Mutations in a nanobody designed against a bacterial integrase

The target was a bacterial integrase, possibly a single domain of it: MPRPDAVRRVKSYSAADGYVYQYYFFEGNRAQRSGSPGGEFTYAISTDRRSAFPFKIFVKQSALDAWAKLNGRPLTSSEEYAVAKMRLFQAFDEGSVQAPPDGQQAAEVLVDESNLEELLKQLGI

The starting nanobody, numbered sequentially along its chain, was: QVQLQESGGGLVQAGGSLRLSCTTSGRDFIPFNLSWFRQAPGEEREFVGAINAMDGTTYYADSVKGRFTISRDNAKNTFYLQMNSLKTEDTAVYYCAASVSMSLGRKPGDYAYWGQGTQVTVSS

Modelled complex:
């Protein structure tokens, strides 16, 4: 899965908790979680403009397929990327984006059947 | 774990060209700065240049400006040092290094991850 060139710039998000997060999209990959396929979107996150840590969004393919069946079309790659980014912003607002403990893998959040439609509604889709 | 691997070193005549490659790997590894250093016998490691992995901006030591070019290939996780108009003074072991710091570092201590080095020898 290729990296979108247009989204490679560091951007800022002012979260509901008063923190300002710097984030930049690093890459998207096909991946699996417990045998369930999906899109893995990796961001670099900073709160101090000096150091950064990875953070991931996993978009379950089953959720995308269920939505496509109900709505008569698949989401485009751009729409999937936008959903993952909206989920990241939601995680910022929830205060749940933190550096992983030493030696541990990047933390992640999920887009699944329970939250996909709400995220799309926020995107006007 | 993060790994950096240089390749492309060798013997070249003065005035010639050589391209070094540095391949980076590692789960959840996001370098903000990728750099080249070099070390001649009896000398300290010297900054050669760097590329900011977020926006592609490049920086060079004065001694190599206009002769050396750093570039990257996102698809291969590989960064390059194109060395043109080589001089005998460019003879050194060349190291690639990576930092997760968002600030550019020009000193070896600013980088936590290093390759093992590749020899470049420029003959007269």
């Amino acid at each position: 899965m290729p990296r979108p060139d247009a989204v490679r710039r560091v951007k800022s998000y002012s979260a509901a908790d008063g923190y300002v997060y710097q984030y930049y999209f690093f890459e998207g990959n096909r991946a699996q979680r417990s045998g369930s396929p999906g899109g893995e979107f990796t961001y670099a996150i900073s709160t101090d403009r000096r150091s950064a840590f990875p953070f991931k969004i996993f978009v379950k393919q089953s959720a995308l397929d269920a939505w496509a069946k109900l709505n008569g079309r698949p989401l485009t790659s751009s729409e999937e990327y936008a959903v993952a980014k909206m989920r990241l912003f939601q995680a910022f607002d929830e205060g749940s984006v933190q550096a992983p403990p030493d030696g541990q893998q990047a933390a992640e959040v999920l887009v699944d059947e329970s939250n996909l439609e709400e995220l799309l509604k926020q995107l006007g889709i | 774990q993060v790994q950096l691997q240089e390749s492309g070193g060798g013997l070249v005549q003065a005035g010639g060209s050589l391209r070094l490659s540095c391949t980076t790997s590692g789960r959840d590894f996001i370098p903000f700065n990728l750099s080249w250093f070099r070390q001649a016998p009896g000398e300290e490691r010297e900054f050669v240049g760097a590329i900011n992995a977020m926006d592609g901006t490049t920086y060079y030591a004065d001694s190599v400006k206009g002769r050396f070019t750093i570039s990257r290939d996102n698809a291969k996780n590989t960064f390059y040092l194109q060395m043109n108009s080589l001089k005998t003074e460019d003879t050194a072991v060349y190291y690639c290094a990576a930092s997760v710091s968002m600030s550019l570092g020009r000193k070896p201590g600013d980088y936590a991850y290093w390759g093992q080095g590749t020899q470049v020898t420029v003959s007269s």

All structures and outcomes were computed predictions, and nothing was measured in a laboratory.

The first variant had valine in place of Asp28, a CDR1 residue that lay against target Pro54, formed a salt bridge with Lys56 and hydrogen-bonded to the Ala106 backbone. Predicted binding deteriorated relative to the parent sequence. No reliable complex emerged, probably because valine could supply neither polar interaction.

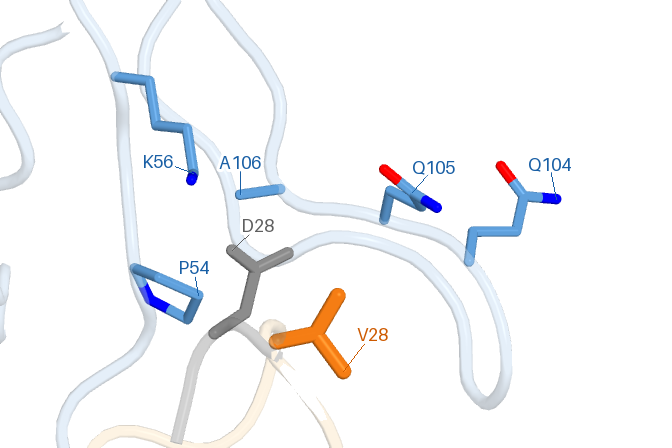
Valine (orange) in place of Asp28 (gray), with target residues including Pro54, Lys56 and Ala106 in blue. Throughout, dashed lines are the polar contacts of just the one model drawn; the text follows the consensus of the predictions, so the two can differ.

Leucine in place of Phe32 in CDR1 came with arginine in place of Val100 in CDR3. Phe32 had rested on target Ala44 and Ala52, while Val100 grazed Ser51 and Ala52. This variant was predicted to be a weaker binder. Its placement was uncertain, and the pair alone could not show which mutation was responsible.

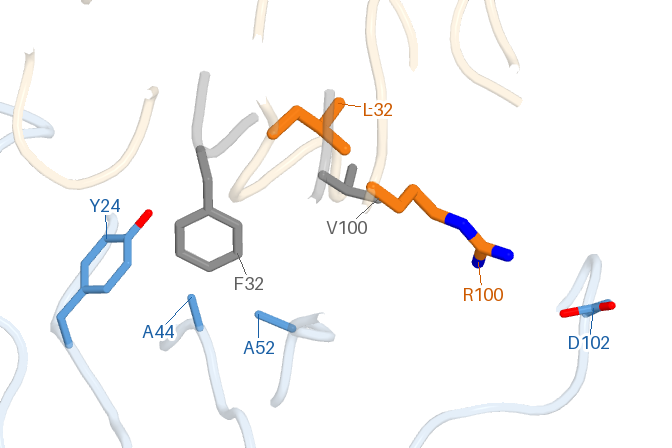
Leucine in place of Phe32 and arginine in place of Val100, with target Tyr24, Ala44 and Ala52.

Next came glutamate in place of Val100, at the same light contact with target Ser51 and Ala52. The nanobody was expected to bind less tightly. It found no convincing position, suggesting that charge was poorly accommodated here.

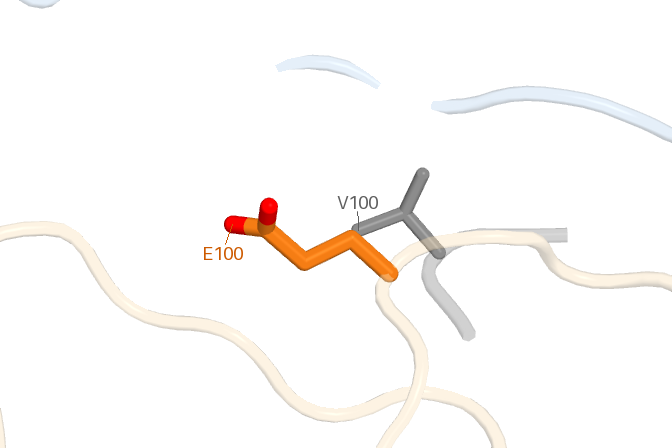
Glutamate in place of Val100, with no target residue near enough to draw.

Aspartate in place of Ser101 changed a CDR3 residue that brushed target Arg50. Predicted binding declined. The complex became uncertain despite the opposite charge nearby, and the contacts did not explain why.

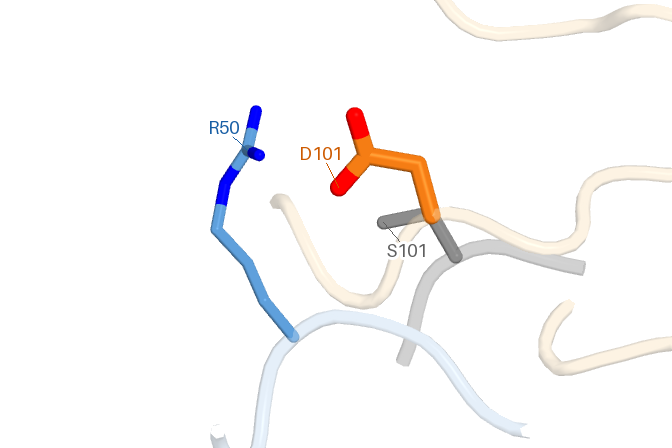
Aspartate in place of Ser101, overlaid on the parent pose beside target Arg50.

Leucine in place of Phe32 was then tried alone, removing the ring that met target Ala44 and Ala52. The variant was a stronger binder in the prediction and became the parent sequence. Leu32 only skimmed Ala52, so the contacts did not account for the gain, but the result implicated Arg100 in the earlier pair.

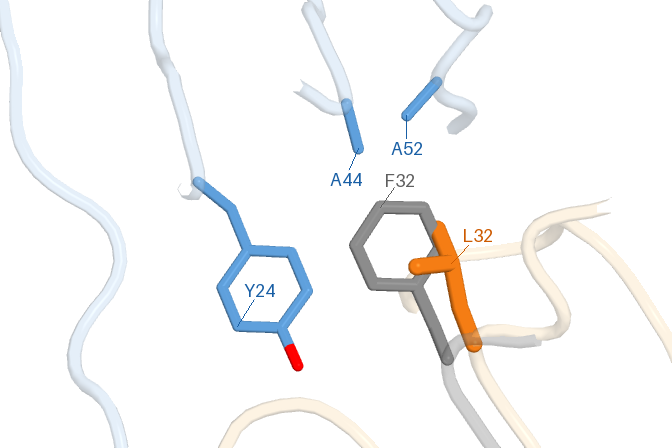
Leucine in place of Phe32, with target Tyr24, Ala44 and Ala52.

In CDR2, isoleucine in place of Asp55 removed a charge that just reached target Val7. The nanobody was expected to bind far less tightly. No dependable arrangement was found; the aspartate may have suited the positive charge of nearby target Arg8.

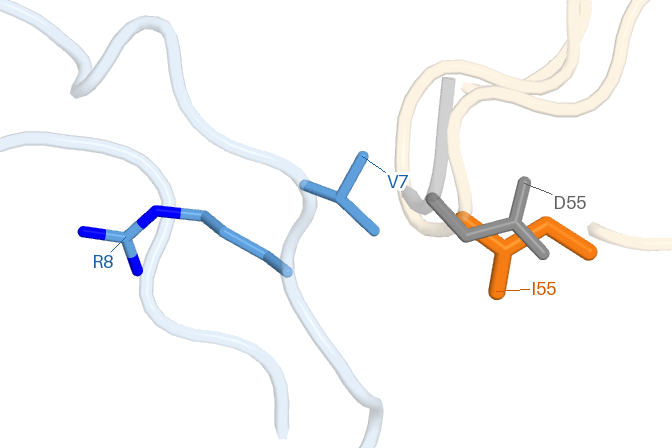
Isoleucine in place of Asp55, overlaid on the parent pose beside target Val7 and Arg8.

Valine in place of Ile30 shortened a CDR1 side chain seated against target Phe26, Ala44 and Pro54. Modelled binding weakened. Valine kept those partners and nanobody Pro31 gained contact with Phe26, but framework Asn74 and Asn77 lost their hydrogen bonds to target Arg3. The smaller residue perhaps shifted how the nanobody sat.

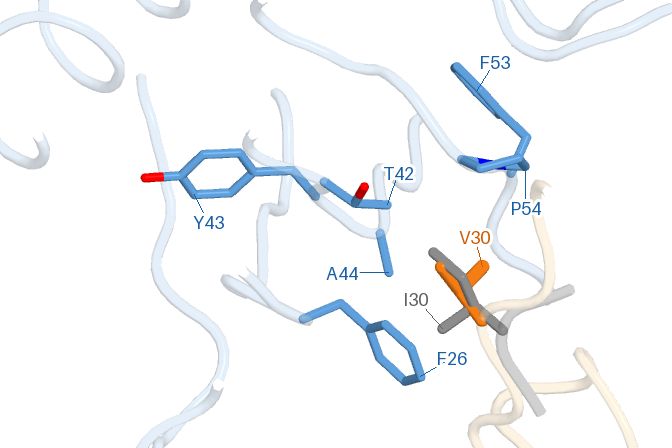
Valine in place of Ile30, with target Phe26, Ala44 and Pro54.

Tyrosine in place of Met54 altered the CDR2 contact with target Val10 and Tyr24. This variant was predicted to be a much weaker binder. It had no well-defined position, possibly because a rigid ring could not fit where flexible methionine had.

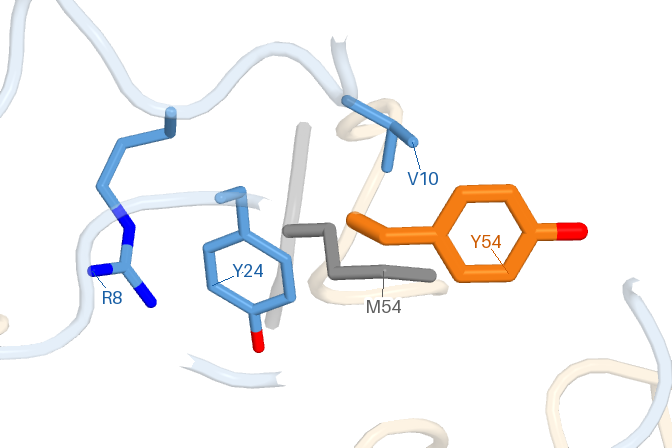
Tyrosine in place of Met54, with target Arg8, Val10 and Tyr24.

Isoleucine in place of Met54, at that same patch, accompanied threonine in place of Arg106, a CDR3 residue without a lasting target contact. The nanobody was expected to bind less tightly. Ile54 still met target Val10 and Tyr24, so either its branched shape or an indirect effect of Thr106 could have been responsible.

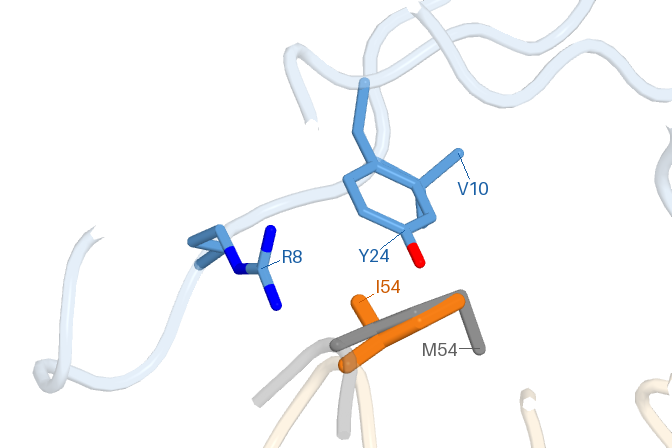
Isoleucine in place of Met54, with target Arg8, Val10 and Tyr24.

CDR3 then received histidine in place of Met102 and lysine in place of Ser103. Met102 had nestled among target Val10, Arg49, Arg50 and Ser51, with a backbone hydrogen bond to Arg50; Ser103 had no steady partner. Predicted binding fell sharply. No credible complex remained, perhaps through lost methionine packing or repulsion between lysine and the target arginines.

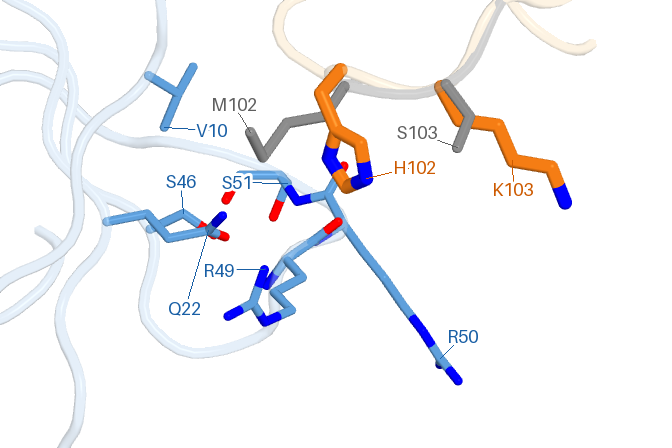
Histidine in place of Met102 and lysine in place of Ser103, overlaid on the parent pose with target Val10, Arg49, Arg50 and Ser51.

Threonine in place of Val100 was paired with leucine in place of Ser101. In the parent sequence, Val100 shared a backbone hydrogen bond with target Ala52, and Ser101 grazed Arg50 and Ser51. The variant was a stronger predicted binder, and both mutations were kept. Thr100 only brushed target Ser51 and Ala52, while Leu101 pressed against Ser51. That packing may have helped, although neither mutation was tested alone.

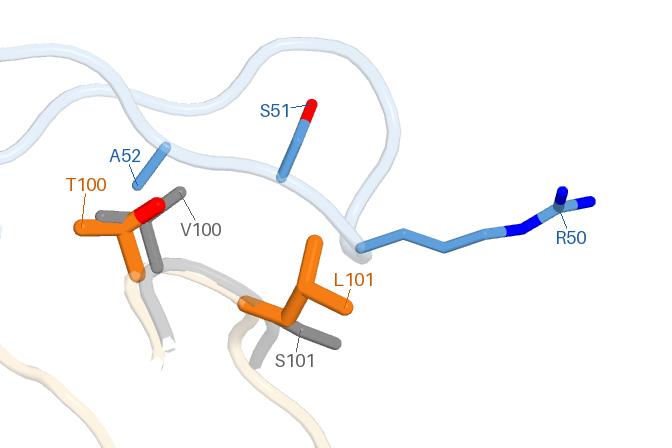
Threonine in place of Val100 and leucine in place of Ser101, with target Arg50, Ser51 and Ala52.

Leucine in place of Met54 and arginine in place of Thr100 changed both the packing against target Val10 and Tyr24 and the light contact with Ser51 and Ala52. Far looser binding was expected. The nanobody could not be placed reliably, consistent with earlier charges at position 100, though Leu54 may have contributed.

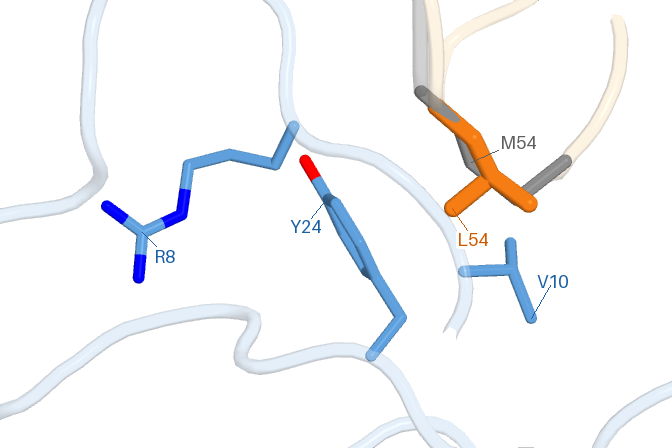
Leucine in place of Met54, with target Arg8, Val10 and Tyr24.

Valine in place of Met54 came with leucine in place of Asp55. The methionine had covered target Val10 and Tyr24, and the aspartate had skimmed Val7 and Arg8. Computed binding deteriorated greatly. No clear binding mode remained; shorter reach, lost negative charge or both could have been the cause.

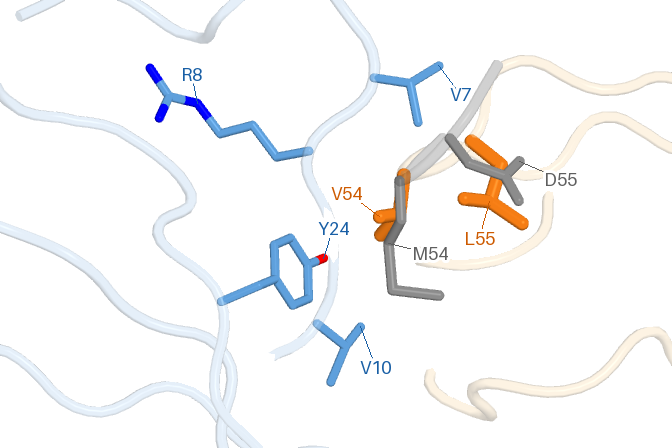
Valine in place of Met54 and leucine in place of Asp55, with target Val7, Arg8, Val10 and Tyr24.

Lysine in place of Arg27 in CDR1 was combined with serine in place of Thr100. Arg27 had lain against target Gln105 and hydrogen-bonded to it, while Thr100 lightly touched Ser51 and Ala52. The variant was predicted to be a far weaker binder. Ser100 made a backbone hydrogen bond with target Ala52, but Lys27 had no stable partner, and nanobody Asp28 and Leu101 lost their packing against target Pro54 and Ser51, respectively. Both loops seemed to have loosened.

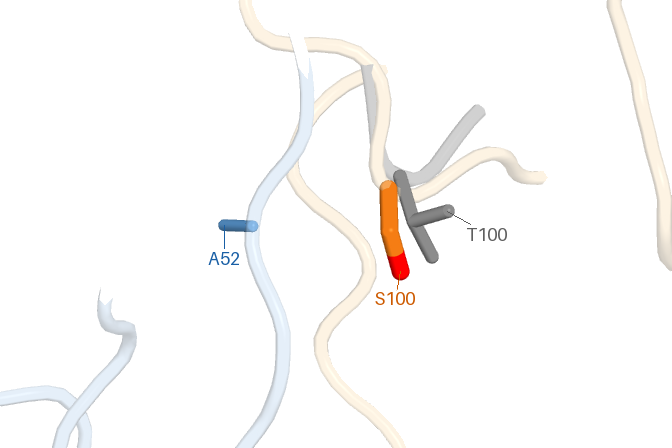
Serine in place of Thr100, with target Ala52.

Arginine in place of Ala53 lengthened a CDR2 residue that had scarcely reached target Tyr24. The nanobody was expected to bind much more tightly, and this became the parent sequence. Arg53 lay across target Tyr24 and Phe26, hydrogen-bonding through its own backbone to Tyr24 and through its side chain to the Phe26 backbone. Nanobody Ile30 gained contact with target Ala52 and Phe53, and Leu32 with Tyr24. These gains apparently outweighed the like charge of nearby target Arg8 and lost packing between framework Asn74 and target Arg3.

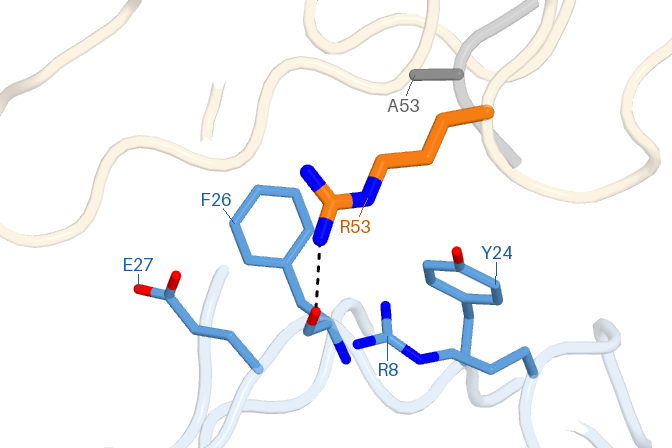
Arginine in place of Ala53, with target Arg8, Tyr24, Phe26 and Glu27.

Glutamine in place of Arg53 put a shorter, neutral residue at that contact with target Tyr24 and Phe26. Predicted binding worsened. Gln53 retained only the backbone hydrogen bond to Tyr24, and nanobody Ile30 lost its recent gains, although the framework made contacts with target Arg3 and Pro4. Arginine's reach across the rings therefore seemed important.

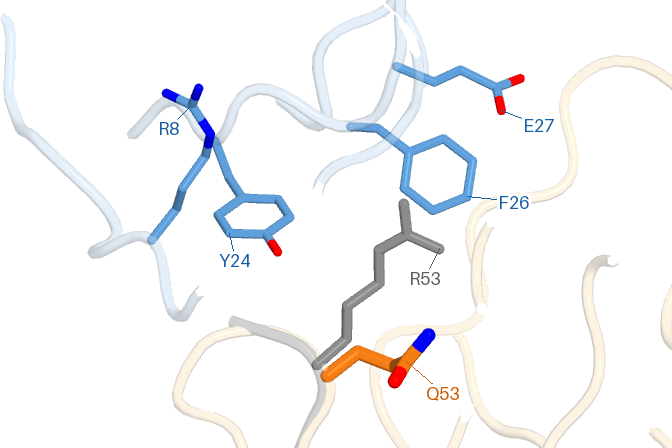
Glutamine in place of Arg53, with target Arg8, Tyr24, Phe26 and Glu27.

Lysine in place of Arg27, which now simply rested against target Gln105, was tried alone. The variant was about equal to the parent sequence in predicted binding and was not kept. Lysine preserved that contact, though nanobody Asp28 lost its own with Gln105. This cast suspicion on Ser100 in the earlier pair, but the parent sequence had since changed.

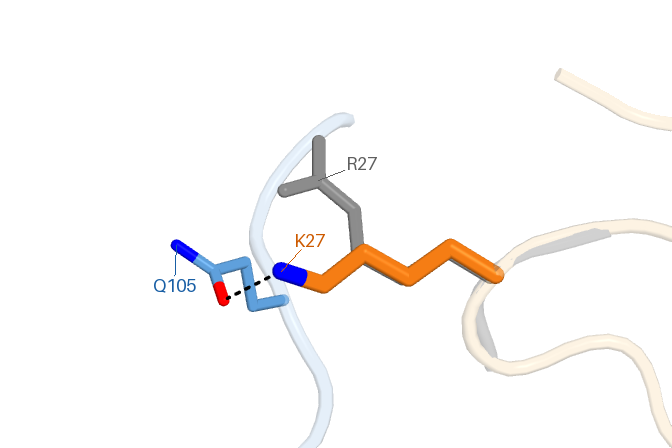
Lysine in place of Arg27, with target Gln105.

Leucine in place of Pro31 in CDR1 came with leucine in place of Met54. The proline had leaned on target Phe26, and the methionine on Val10 and Tyr24. The nanobody was expected to bind far less tightly. Its position became uncertain, perhaps because CDR1 lost proline's rigidity or because branched leucine fitted position 54 poorly.

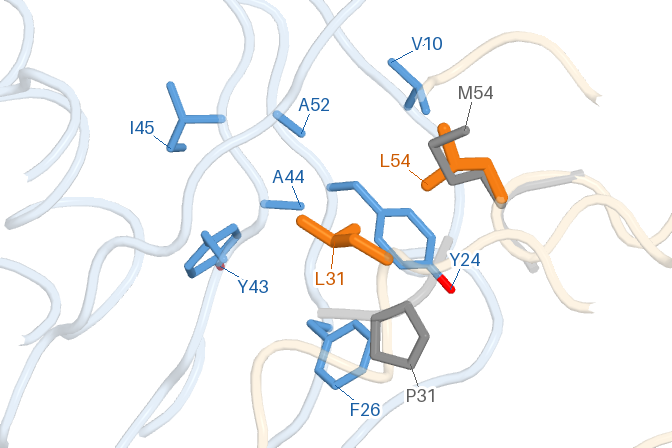
Leucines in place of Pro31 and Met54, overlaid on the parent pose with target Val10, Tyr24 and Phe26.

The best design carried leucine in place of Phe32, arginine in place of Ala53, threonine in place of Val100 and leucine in place of Ser101. It had a confidently modelled interface and far better predicted binding than the start. Its sequence was: QVQLQESGGGLVQAGGSLRLSCTTSGRDFIPLNLSWFRQAPGEEREFVGAINRMDGTTYYADSVKGRFTISRDNAKNTFYLQMNSLKTEDTAVYYCAASTLMSLGRKPGDYAYWGQGTQVTVSS

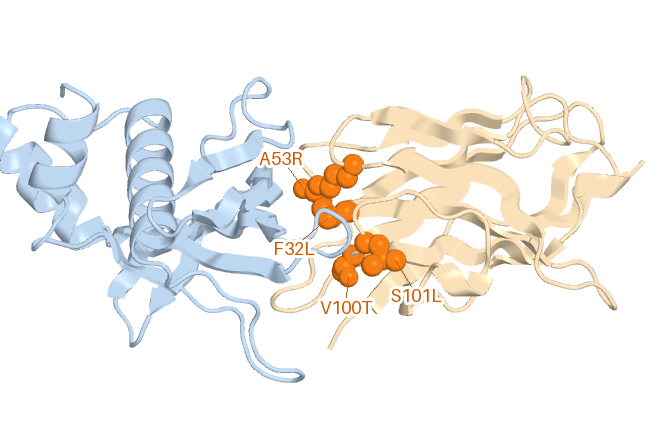
The final complex, with the target pale blue, the nanobody pale orange and the mutated side chains as orange spheres.

The predictions favored covering the target's strand surface around Tyr24, Phe26, Ala44 and Pro54 with the nanobody's nonpolar Ile30, Pro31 and Leu32, together with arginine at position 53 for reach and hydrogen bonding. They also favored Asp28 opposite target Lys56, Asp55 near target Arg8, and flexible methionines at positions 54 and 102 against target Val10. Threonine and leucine suited positions 100 and 101 together, and position 27 accepted arginine or lysine in the best design. The evidence for Pro31 and Met102 came only from paired mutations. The predictions argued against charge at position 100, aspartate at 101, smaller side chains at 30 or 53, hydrophobic replacements for Asp28 or Asp55, and tyrosine or, less certainly, branched residues at 54.